The target is a NusG-like N-terminal domain-containing protein from Chitinophagaceae.

Target sequence: MSAFKTGWYVIYTKNRHERKVAQQLERAGVEYFLPCINAVRQWYDRKKIVSVPLFPSYIFVKIKEVRSYLASVDLDGVLYFLKTGKEMASVKEELITSIRLIVNNCREVEVSAELFNVGKRMVISDGPFTGLQCEVVEHMGNEKILVKVAILNRNILVKHAIDQLLPVEACRC

Starting minibinder sequence: GFGFDDIEEFLASEFLSEEFREDLRAFVERRKRRIRSRRERRKLLDNLEVLEYQFLRQIAEQQQ

Predicted structure:
């Protein structure tokens, strides 16, 4: 009966309105996920740990029915739902679960806006980031490698098993 | 472009459940009374176009 198949979608918000939108979603009874990480920032002459959105201006929402979409789309700070072409960009439940585990359990998540060393581009073949492109940053012995994974225009540095990466040339869309 | 005439056509569609139709009509009527600018009108219509497209795609997938 619902217009939408139950699924995760992405809202693009006004700059620094992610938490404000999340509060409104919670009050409206719409399931959402705003992943945040602890970042070290220079604050005056000291370093301070602050909690910041992992993906600035983005928040994930689970839409189960049309009422959920309508309750979300008109909130203060919501600009639009992210699209690919005319279709709303959906996110697999597995990716949401994986991001949740990373932000809740991993201290090795790092966000970088700085220039990266250019490396070989790969596609992840197993695990929570399967299907995503990544770029090799550094070898960590014979079995693991530090890779850069691009999610929602952010680069996330992740340790990954070498044998679960494929060259981009070997993959087909 | 996509306008309120397109919304009325969609609302008249036999595809829609009565609950969906009622929710959408109430939303549209409420927002039409609050619009004050071309920008707000366009945003509303863009959001409704997205909804229509998503619903029609879902129906097409179910009929395969």

All structures and changes in binding described here came from a structure prediction model, and none was measured in the lab.

The first step changed the binder's Asp23 to Ala and Phe27 to His in its second helix, and Gln54 to His in its third. This variant was predicted to bind worse than the starting design. The model could not place either one on the target with confidence, so there were no reliable contacts to explain the difference. The starting design remained the running best.

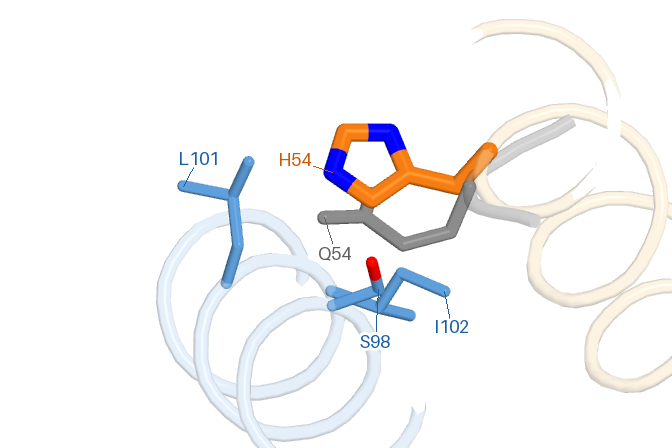
Gln54 to His near the target's Ser98, Leu101 and Ile102, with the old binder overlaid on the new pose; in the close-ups the old side chain is gray, the new one orange and the target's residues blue. These views use one predicted model apiece and draw its polar contacts as dashes; the text counts only contacts that most of the models share.

The second step tried Phe27 to His alone, which was also predicted to weaken binding. Histidine is a smaller, more polar ring than phenylalanine, but with the binder's position still uncertain, the loss could not be tied to any part of the target. The mutation was dropped.

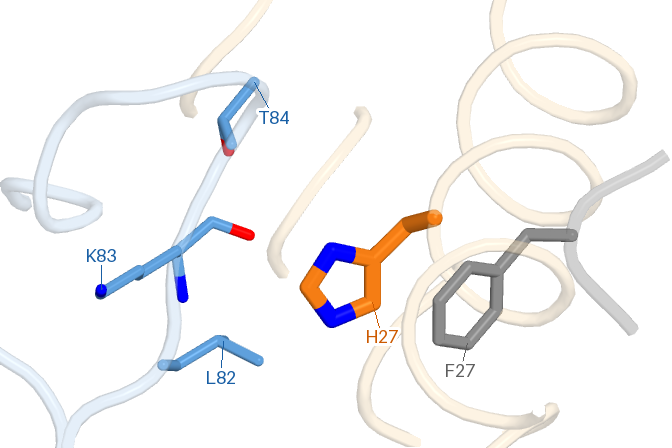
Phe27 to His near the target's Leu82, Lys83 and Thr84, with the old binder overlaid on the new pose.

In the third step, Leu24 to His in the binder's second helix gave a design that was less likely to bind, by the model. A hydrophobic side chain had become polar, though again no dependable pose showed why that mattered. Leu24 stayed.

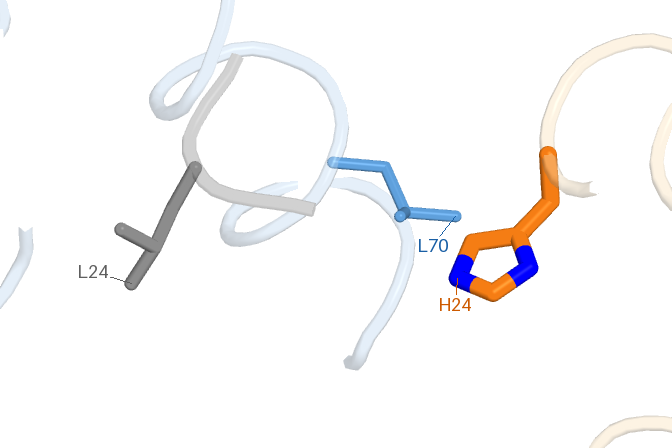
Leu24 to His near the target's Leu70, with the old binder overlaid on the new pose.

The fourth step combined Arg31 to Gln in the second helix with Gln54 to His and Gln58 to Phe in the third. The result was predicted to bind more tightly, and the model now settled on a pose. Gln31 formed a hydrogen bond to Asp74 on a target helix. His54 lay against the target's Phe4, Glu87 and Met88 and hydrogen-bonded to the backbone of Met88, while Phe58 covered Met1, Ser2 and Ala3 at the target's N-terminus.

The two new rings plausibly offered these loops a broader surface to rest on than the glutamines had, although no single mutation could be given the credit. All three entered the running best.

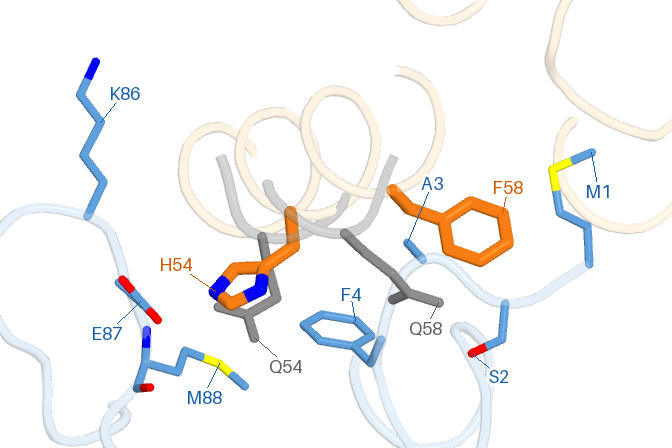
Gln54 to His and Gln58 to Phe, with the target's Met1 to Phe4 and Lys86 to Met88.

The fifth step applied Asp23 to Ala and Phe27 to His to this new background, and the pair was predicted to weaken binding greatly. In the running best, Asp23 formed a salt bridge with the target's Arg67, and Phe27 sat on Leu70, Val73 and Asp74 of the same target helix. Alanine could not pair with a charge, and histidine was probably a poorer cover for leucine and valine. The variant had no reliable pose, and both mutations were discarded.

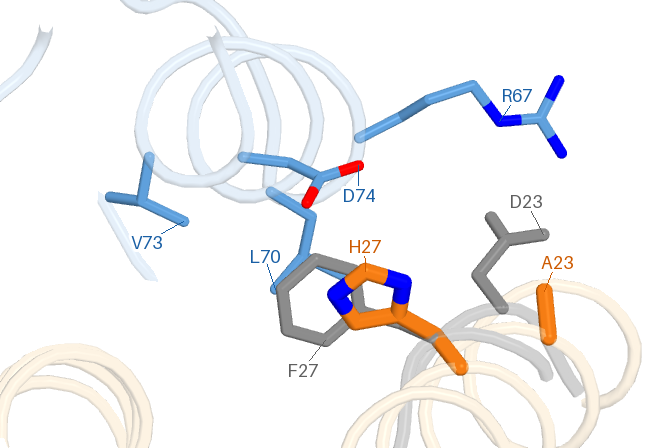
Phe27 to His and Asp23 to Ala, overlaid on the earlier pose, with the target's Arg67, Leu70, Val73 and Asp74.

With Glu49 to Lys in the third helix, the sixth step produced what was expected to be a much weaker binder. Glu49 had rested against the target's Lys86 and formed a salt bridge with it, and after the mutation the model no longer placed the binder confidently. Reversing the charge likely turned an attraction into a repulsion beside this lysine-bearing loop. Glu49 was retained.

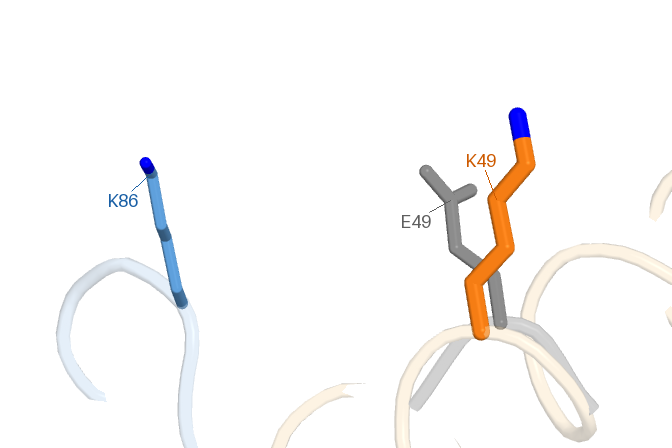
Glu49 to Lys beside the target's Lys86.

The seventh step changed Val50 to Leu and Arg57 to Ser, both in the third helix, and was predicted to strengthen binding. Leu50 touched the same target residues as valine had, Lys83 and Met88, and its longer side chain may have filled the space between them better. Ser57 replaced the arginine's packing and salt bridge with a hydrogen bond to the same partner, the target's Glu87.

Other contacts shifted too. The binder's Leu24 reached the target's Leu70, and its Glu19 came close to the like-charged Glu65. His54 left Glu87 and moved its hydrogen bond from the backbone of Met88 to that of Lys5, while Phe58 lost touch with Met1. The gain could not be divided between the two mutations, but it showed that a design could give up a salt bridge and still be favored. Both were carried forward.

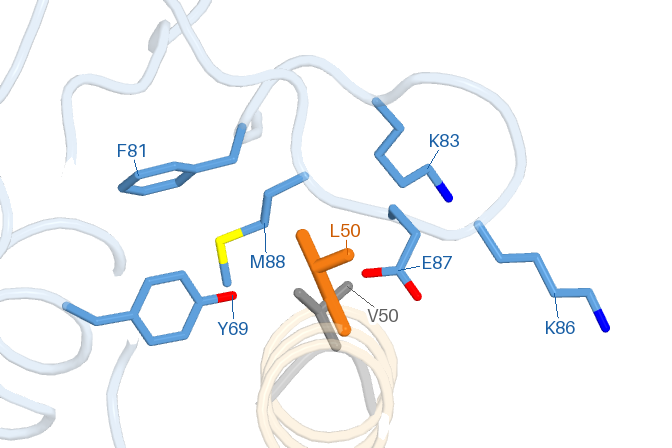
Val50 to Leu among the target's Tyr69, Phe81, Lys83, Lys86, Glu87 and Met88.

Tyr53 to Asn, in the third helix, was the eighth step, and it was predicted to bind better. The tyrosine had simply leaned on the target's Lys86. Asparagine kept that contact and added a hydrogen bond to the lysine's backbone, the kind of exposed loop backbone that a short amide suits.

Nearby, the binder's Leu50 and Ser57 both came to pack against Glu87, and His54 traded its hydrogen bond with the Lys5 backbone for one with Tyr9 on a target strand. Removing the bulky ring may have let the helix settle closer to the loop. This design became the running best.

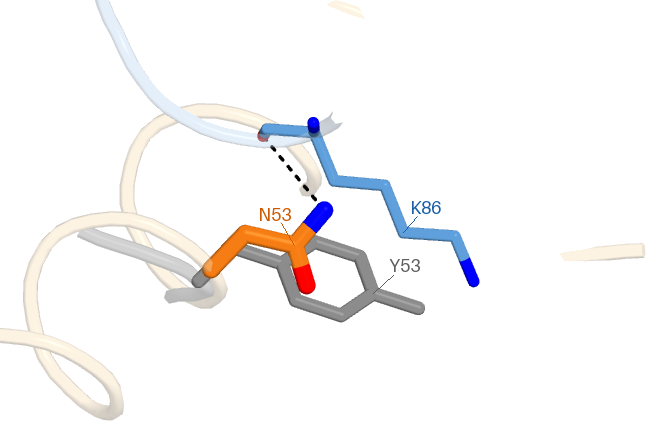
Tyr53 to Asn beside the target's Lys86.

The ninth step paired Leu24 to Phe with Arg34 to Leu in the second helix, making the design far less likely to bind, by the model. Leu24 had been in contact with the target's Leu70, and Arg34 had formed a salt bridge with Asp74. No trustworthy pose remained. Leucine could not replace the charge pairing, and phenylalanine may have crowded its site, so either could have been responsible. Neither was kept.

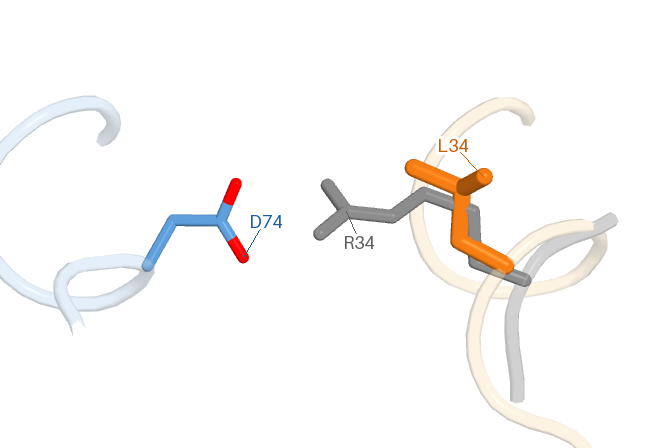
Arg34 to Leu near the target's Asp74, overlaid on the earlier pose.

In the tenth step, Asp6 to Gln in the first helix, Phe27 to His, and Ser37 to Thr in a binder loop were together predicted to bind much more weakly. The binder's placement again became uncertain. Asp6 and Ser37 had made no lasting contact with the target, so suspicion fell mainly on the loss of Phe27 from Leu70, Val73 and Asp74. The running best was unchanged.

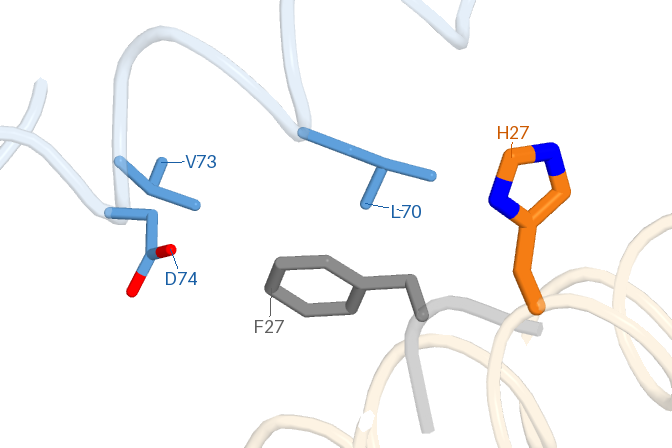
Phe27 to His, overlaid on the earlier pose, with the target's Leu70, Val73 and Asp74.

The eleventh step introduced Asp23 to Asn, Phe27 to Tyr and Phe55 to Tyr, and the variant was expected to be a weaker binder. Asn23 lost the packing and salt bridge with the target's Arg67 and only grazed Val66 and Leu70. Tyr27 stayed on Leu70 and Asp74 and gained a hydrogen bond to Asp74, but it lost Val73, and the binder's Arg34 lost its salt bridge with Asp74. Tyr55 touched the target's Ala3 just as phenylalanine had.

The hydroxyl of Tyr27 may have competed with Arg34 for the aspartate. Whatever each mutation contributed, the new hydrogen bond did not make up for the losses, and the set was dropped.

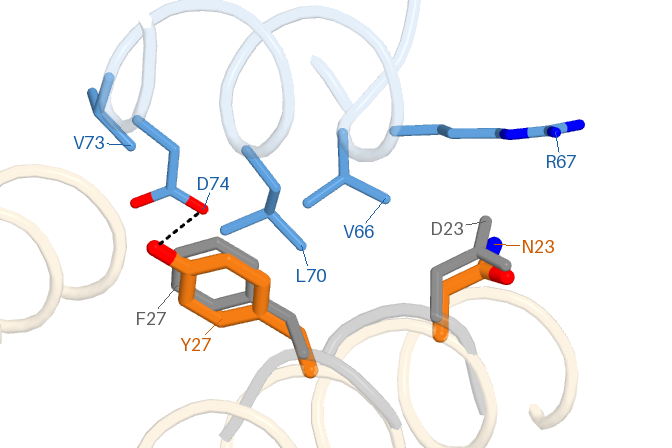
Phe27 to Tyr and Asp23 to Asn, with the target's Val66, Arg67, Leu70, Val73 and Asp74.

Glu19 to Arg, Ser57 to His and Glu61 to Asp made up the twelfth step, which was predicted to bind far worse. Glu19 had been near the target's Glu65 but had also formed a salt bridge with Arg67, so arginine here risked swapping one repulsion for another. Ser57 had fitted against Glu87, and Glu61 had paired with the target's Lys5, which a shorter aspartate might not reach. Without a settled pose these explanations could not be separated, and all three mutations were left behind.

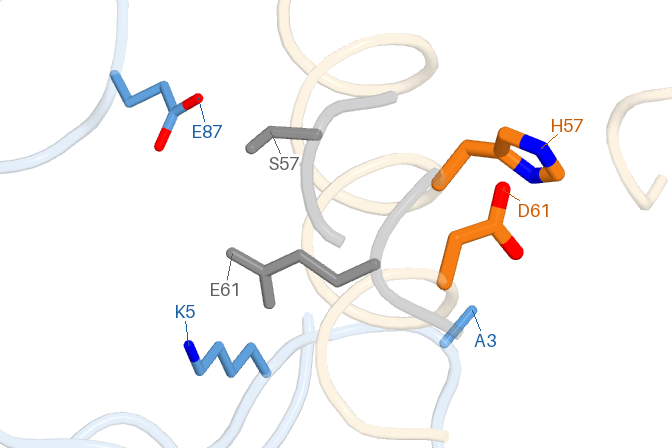
Ser57 to His and Glu61 to Asp, overlaid on the earlier pose, with the target's Ala3, Lys5 and Glu87.

The thirteenth step, Phe20 to Tyr with Leu50 to Ile, left predicted binding about the same. Tyr20 kept the contacts with the target's Ala3 and Val66 and added Phe4, while Ile50 held on to Lys83 and Met88 but lost Glu87. The binder's Phe15, Ser17 and Gln62 also gained hydrogen bonds to the target's Ser2, the first two from backbone to backbone. These similar side chains seemed tolerated as a pair, but the extra contacts brought no clear advantage, and the running best stood.

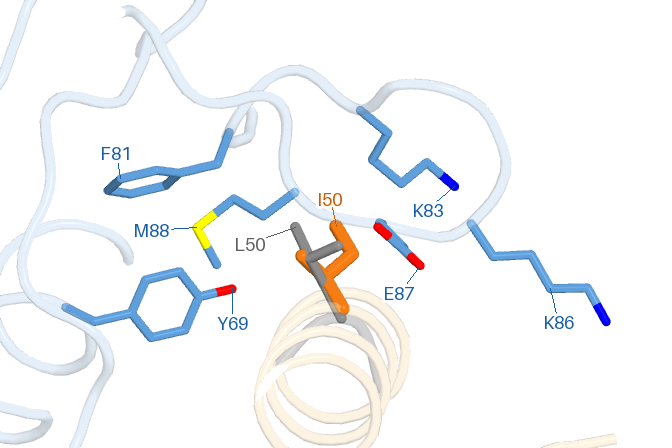
Leu50 to Ile among the target's Tyr69, Phe81, Lys83, Lys86, Glu87 and Met88.

The fourteenth step tested Phe27 to His by itself on the running best, and it was predicted to weaken binding sharply. The phenylalanine's seat on the target's Leu70, Val73 and Asp74 gave way to no dependable pose at all. This mutation was therefore enough to cause a large loss and could account for the fifth and tenth steps. The patch appeared to need a large, nonpolar ring, and Phe27 stayed.

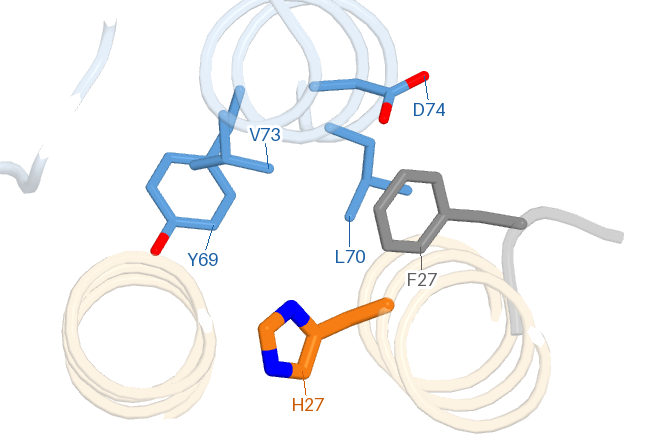
Phe27 to His, overlaid on the earlier pose, with the target's Tyr69, Leu70, Val73 and Asp74.

Asp23 to Ala, alone in the fifteenth step, was predicted to bind about as well as the running best. Alanine still touched the target's Arg67, although the salt bridge was gone and the binder's Leu24 slipped off Leu70. The bridge thus looked dispensable, perhaps because Glu19 could also pair with Arg67. That made the lost charge at position 23 a less convincing explanation for the eleventh step. With nothing gained, Asp23 was kept.

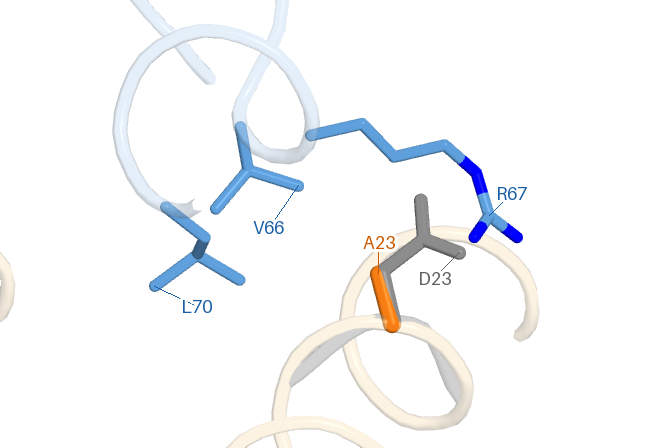
Asp23 to Ala, with the target's Val66, Arg67 and Leu70.

In the sixteenth step, Asp6 to Gln made no appreciable difference to predicted binding. Neither side chain at this first-helix position had a steady contact with the target, which suggested that the mutation had been a bystander in the tenth step. It was not adopted.

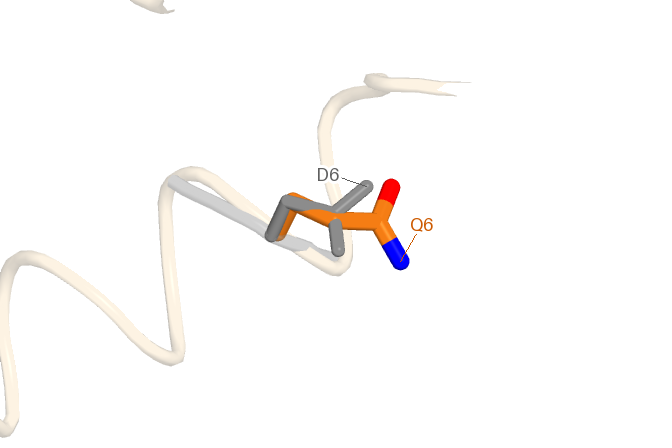
Asp6 to Gln, with no target residue close enough to be drawn.

The seventeenth step combined Arg34 to Trp and Glu61 to Arg, and the design was expected to be a far weaker binder. Arg34 had paired with the target's Asp74, and Glu61 with its Lys5. Tryptophan removed one charge pair, arginine would have put a like charge beside the lysine, and the model could no longer place the binder reliably. Either change could have done the damage, and both were discarded.

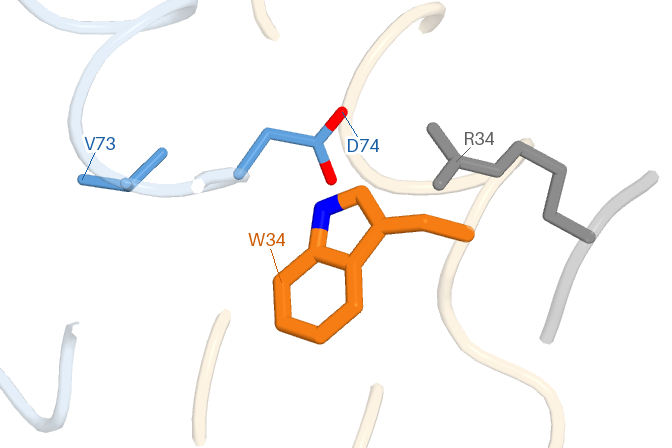
Arg34 to Trp, overlaid on the earlier pose, with the target's Val73 and Asp74.

The eighteenth step changed Glu19 to Gln, Asp23 to Asn and Gln31 to Phe, which together were predicted to bind much worse. Both acids had formed salt bridges with the target's Arg67, and Gln31 had hydrogen-bonded to Asp74. The variant had no firm pose. Neutralizing both acids may have cost more than losing Asp23 alone, though placing a nonpolar ring beside Asp74 was also a plausible cause. None of the three was carried forward.

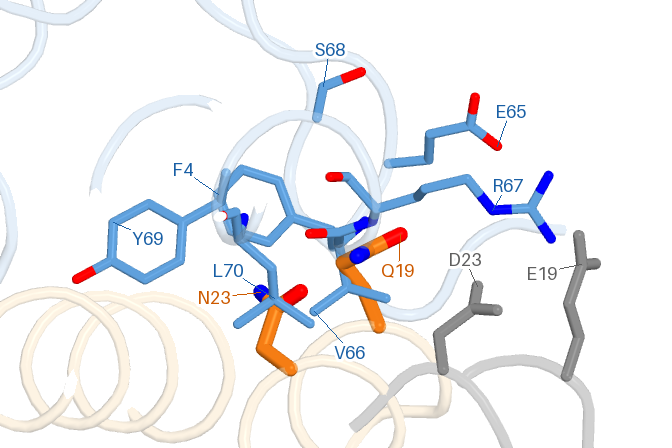
Asp23 to Asn and Glu19 to Gln, overlaid on the earlier pose, with the target's Phe4 and Glu65 to Leu70.

In the nineteenth step, Glu19 to Gln, Asn47 to Phe and Glu61 to Asp left the design much less likely to bind, by the model. Asn47, in the third helix, had packed against the target's Val73 and hydrogen-bonded through its backbone to Tyr69, in a space where phenylalanine may not have fitted. The other two mutations removed the charge pairing with Arg67 at position 19 and shortened the partner of Lys5. The pose became too uncertain to tell which mattered most, and the running best was retained.

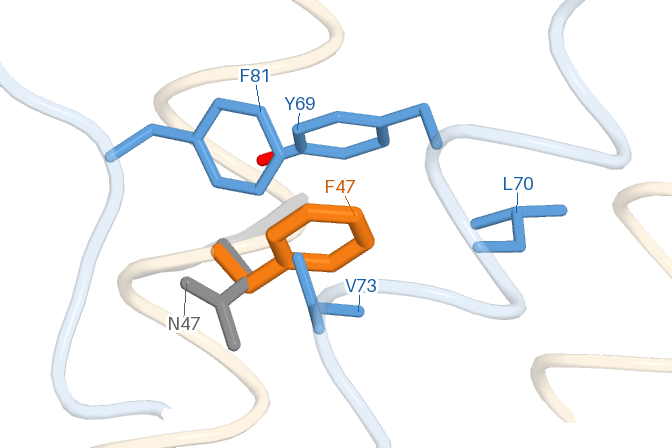
Asn47 to Phe, overlaid on the earlier pose, with the target's Tyr69, Leu70, Val73 and Phe81.

The best design overall was the one from the eighth step, carrying Arg31 to Gln, Val50 to Leu, Tyr53 to Asn, Gln54 to His, Arg57 to Ser and Gln58 to Phe. It was predicted to bind far better than the start, with a confidently modelled interface.

Final sequence: GFGFDDIEEFLASEFLSEEFREDLRAFVERQKRRIRSRRERRKLLDNLELLENHFLSFIAEQQQ

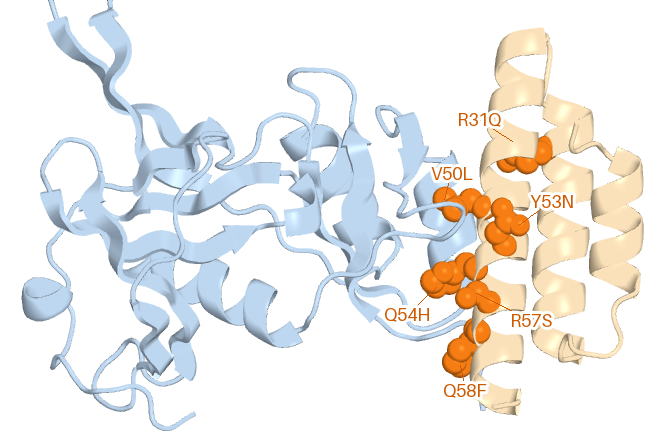
The final complex, with the target in pale blue, the binder in pale orange and the side chains that differ from the start as orange spheres.

Against this target, the predictions favored a two-helix face with a hydrophobic middle. The binder's Phe27 on the target's Leu70 and Val73 was the clearest requirement, with Leu24 beside it. Phe20, Leu51, Phe55 and Phe58 covered the surface running from the target's Ala3 and Phe4 to Val66 and Tyr69. Along the target's Lys83 to Met88 loop, the favored design had an aliphatic residue at position 50, short hydrogen-bonding side chains at 53 and 57, and His54 reaching to Tyr9.

Around that middle, the predictions favored polar complements: Gln31 and Arg34 for the target's Asp74, Glu19 for Arg67, Glu61 for Lys5, and Lys43 and Asn47 near Val78 and Tyr69, though none of these was tested alone. Positions 6 and 23 each tolerated a substitution. The changes most clearly disfavored were histidine at position 27 and lysine at position 49, near the target's Lys86, followed by combinations that stripped away several charged or polar partners or added bulk at the interface.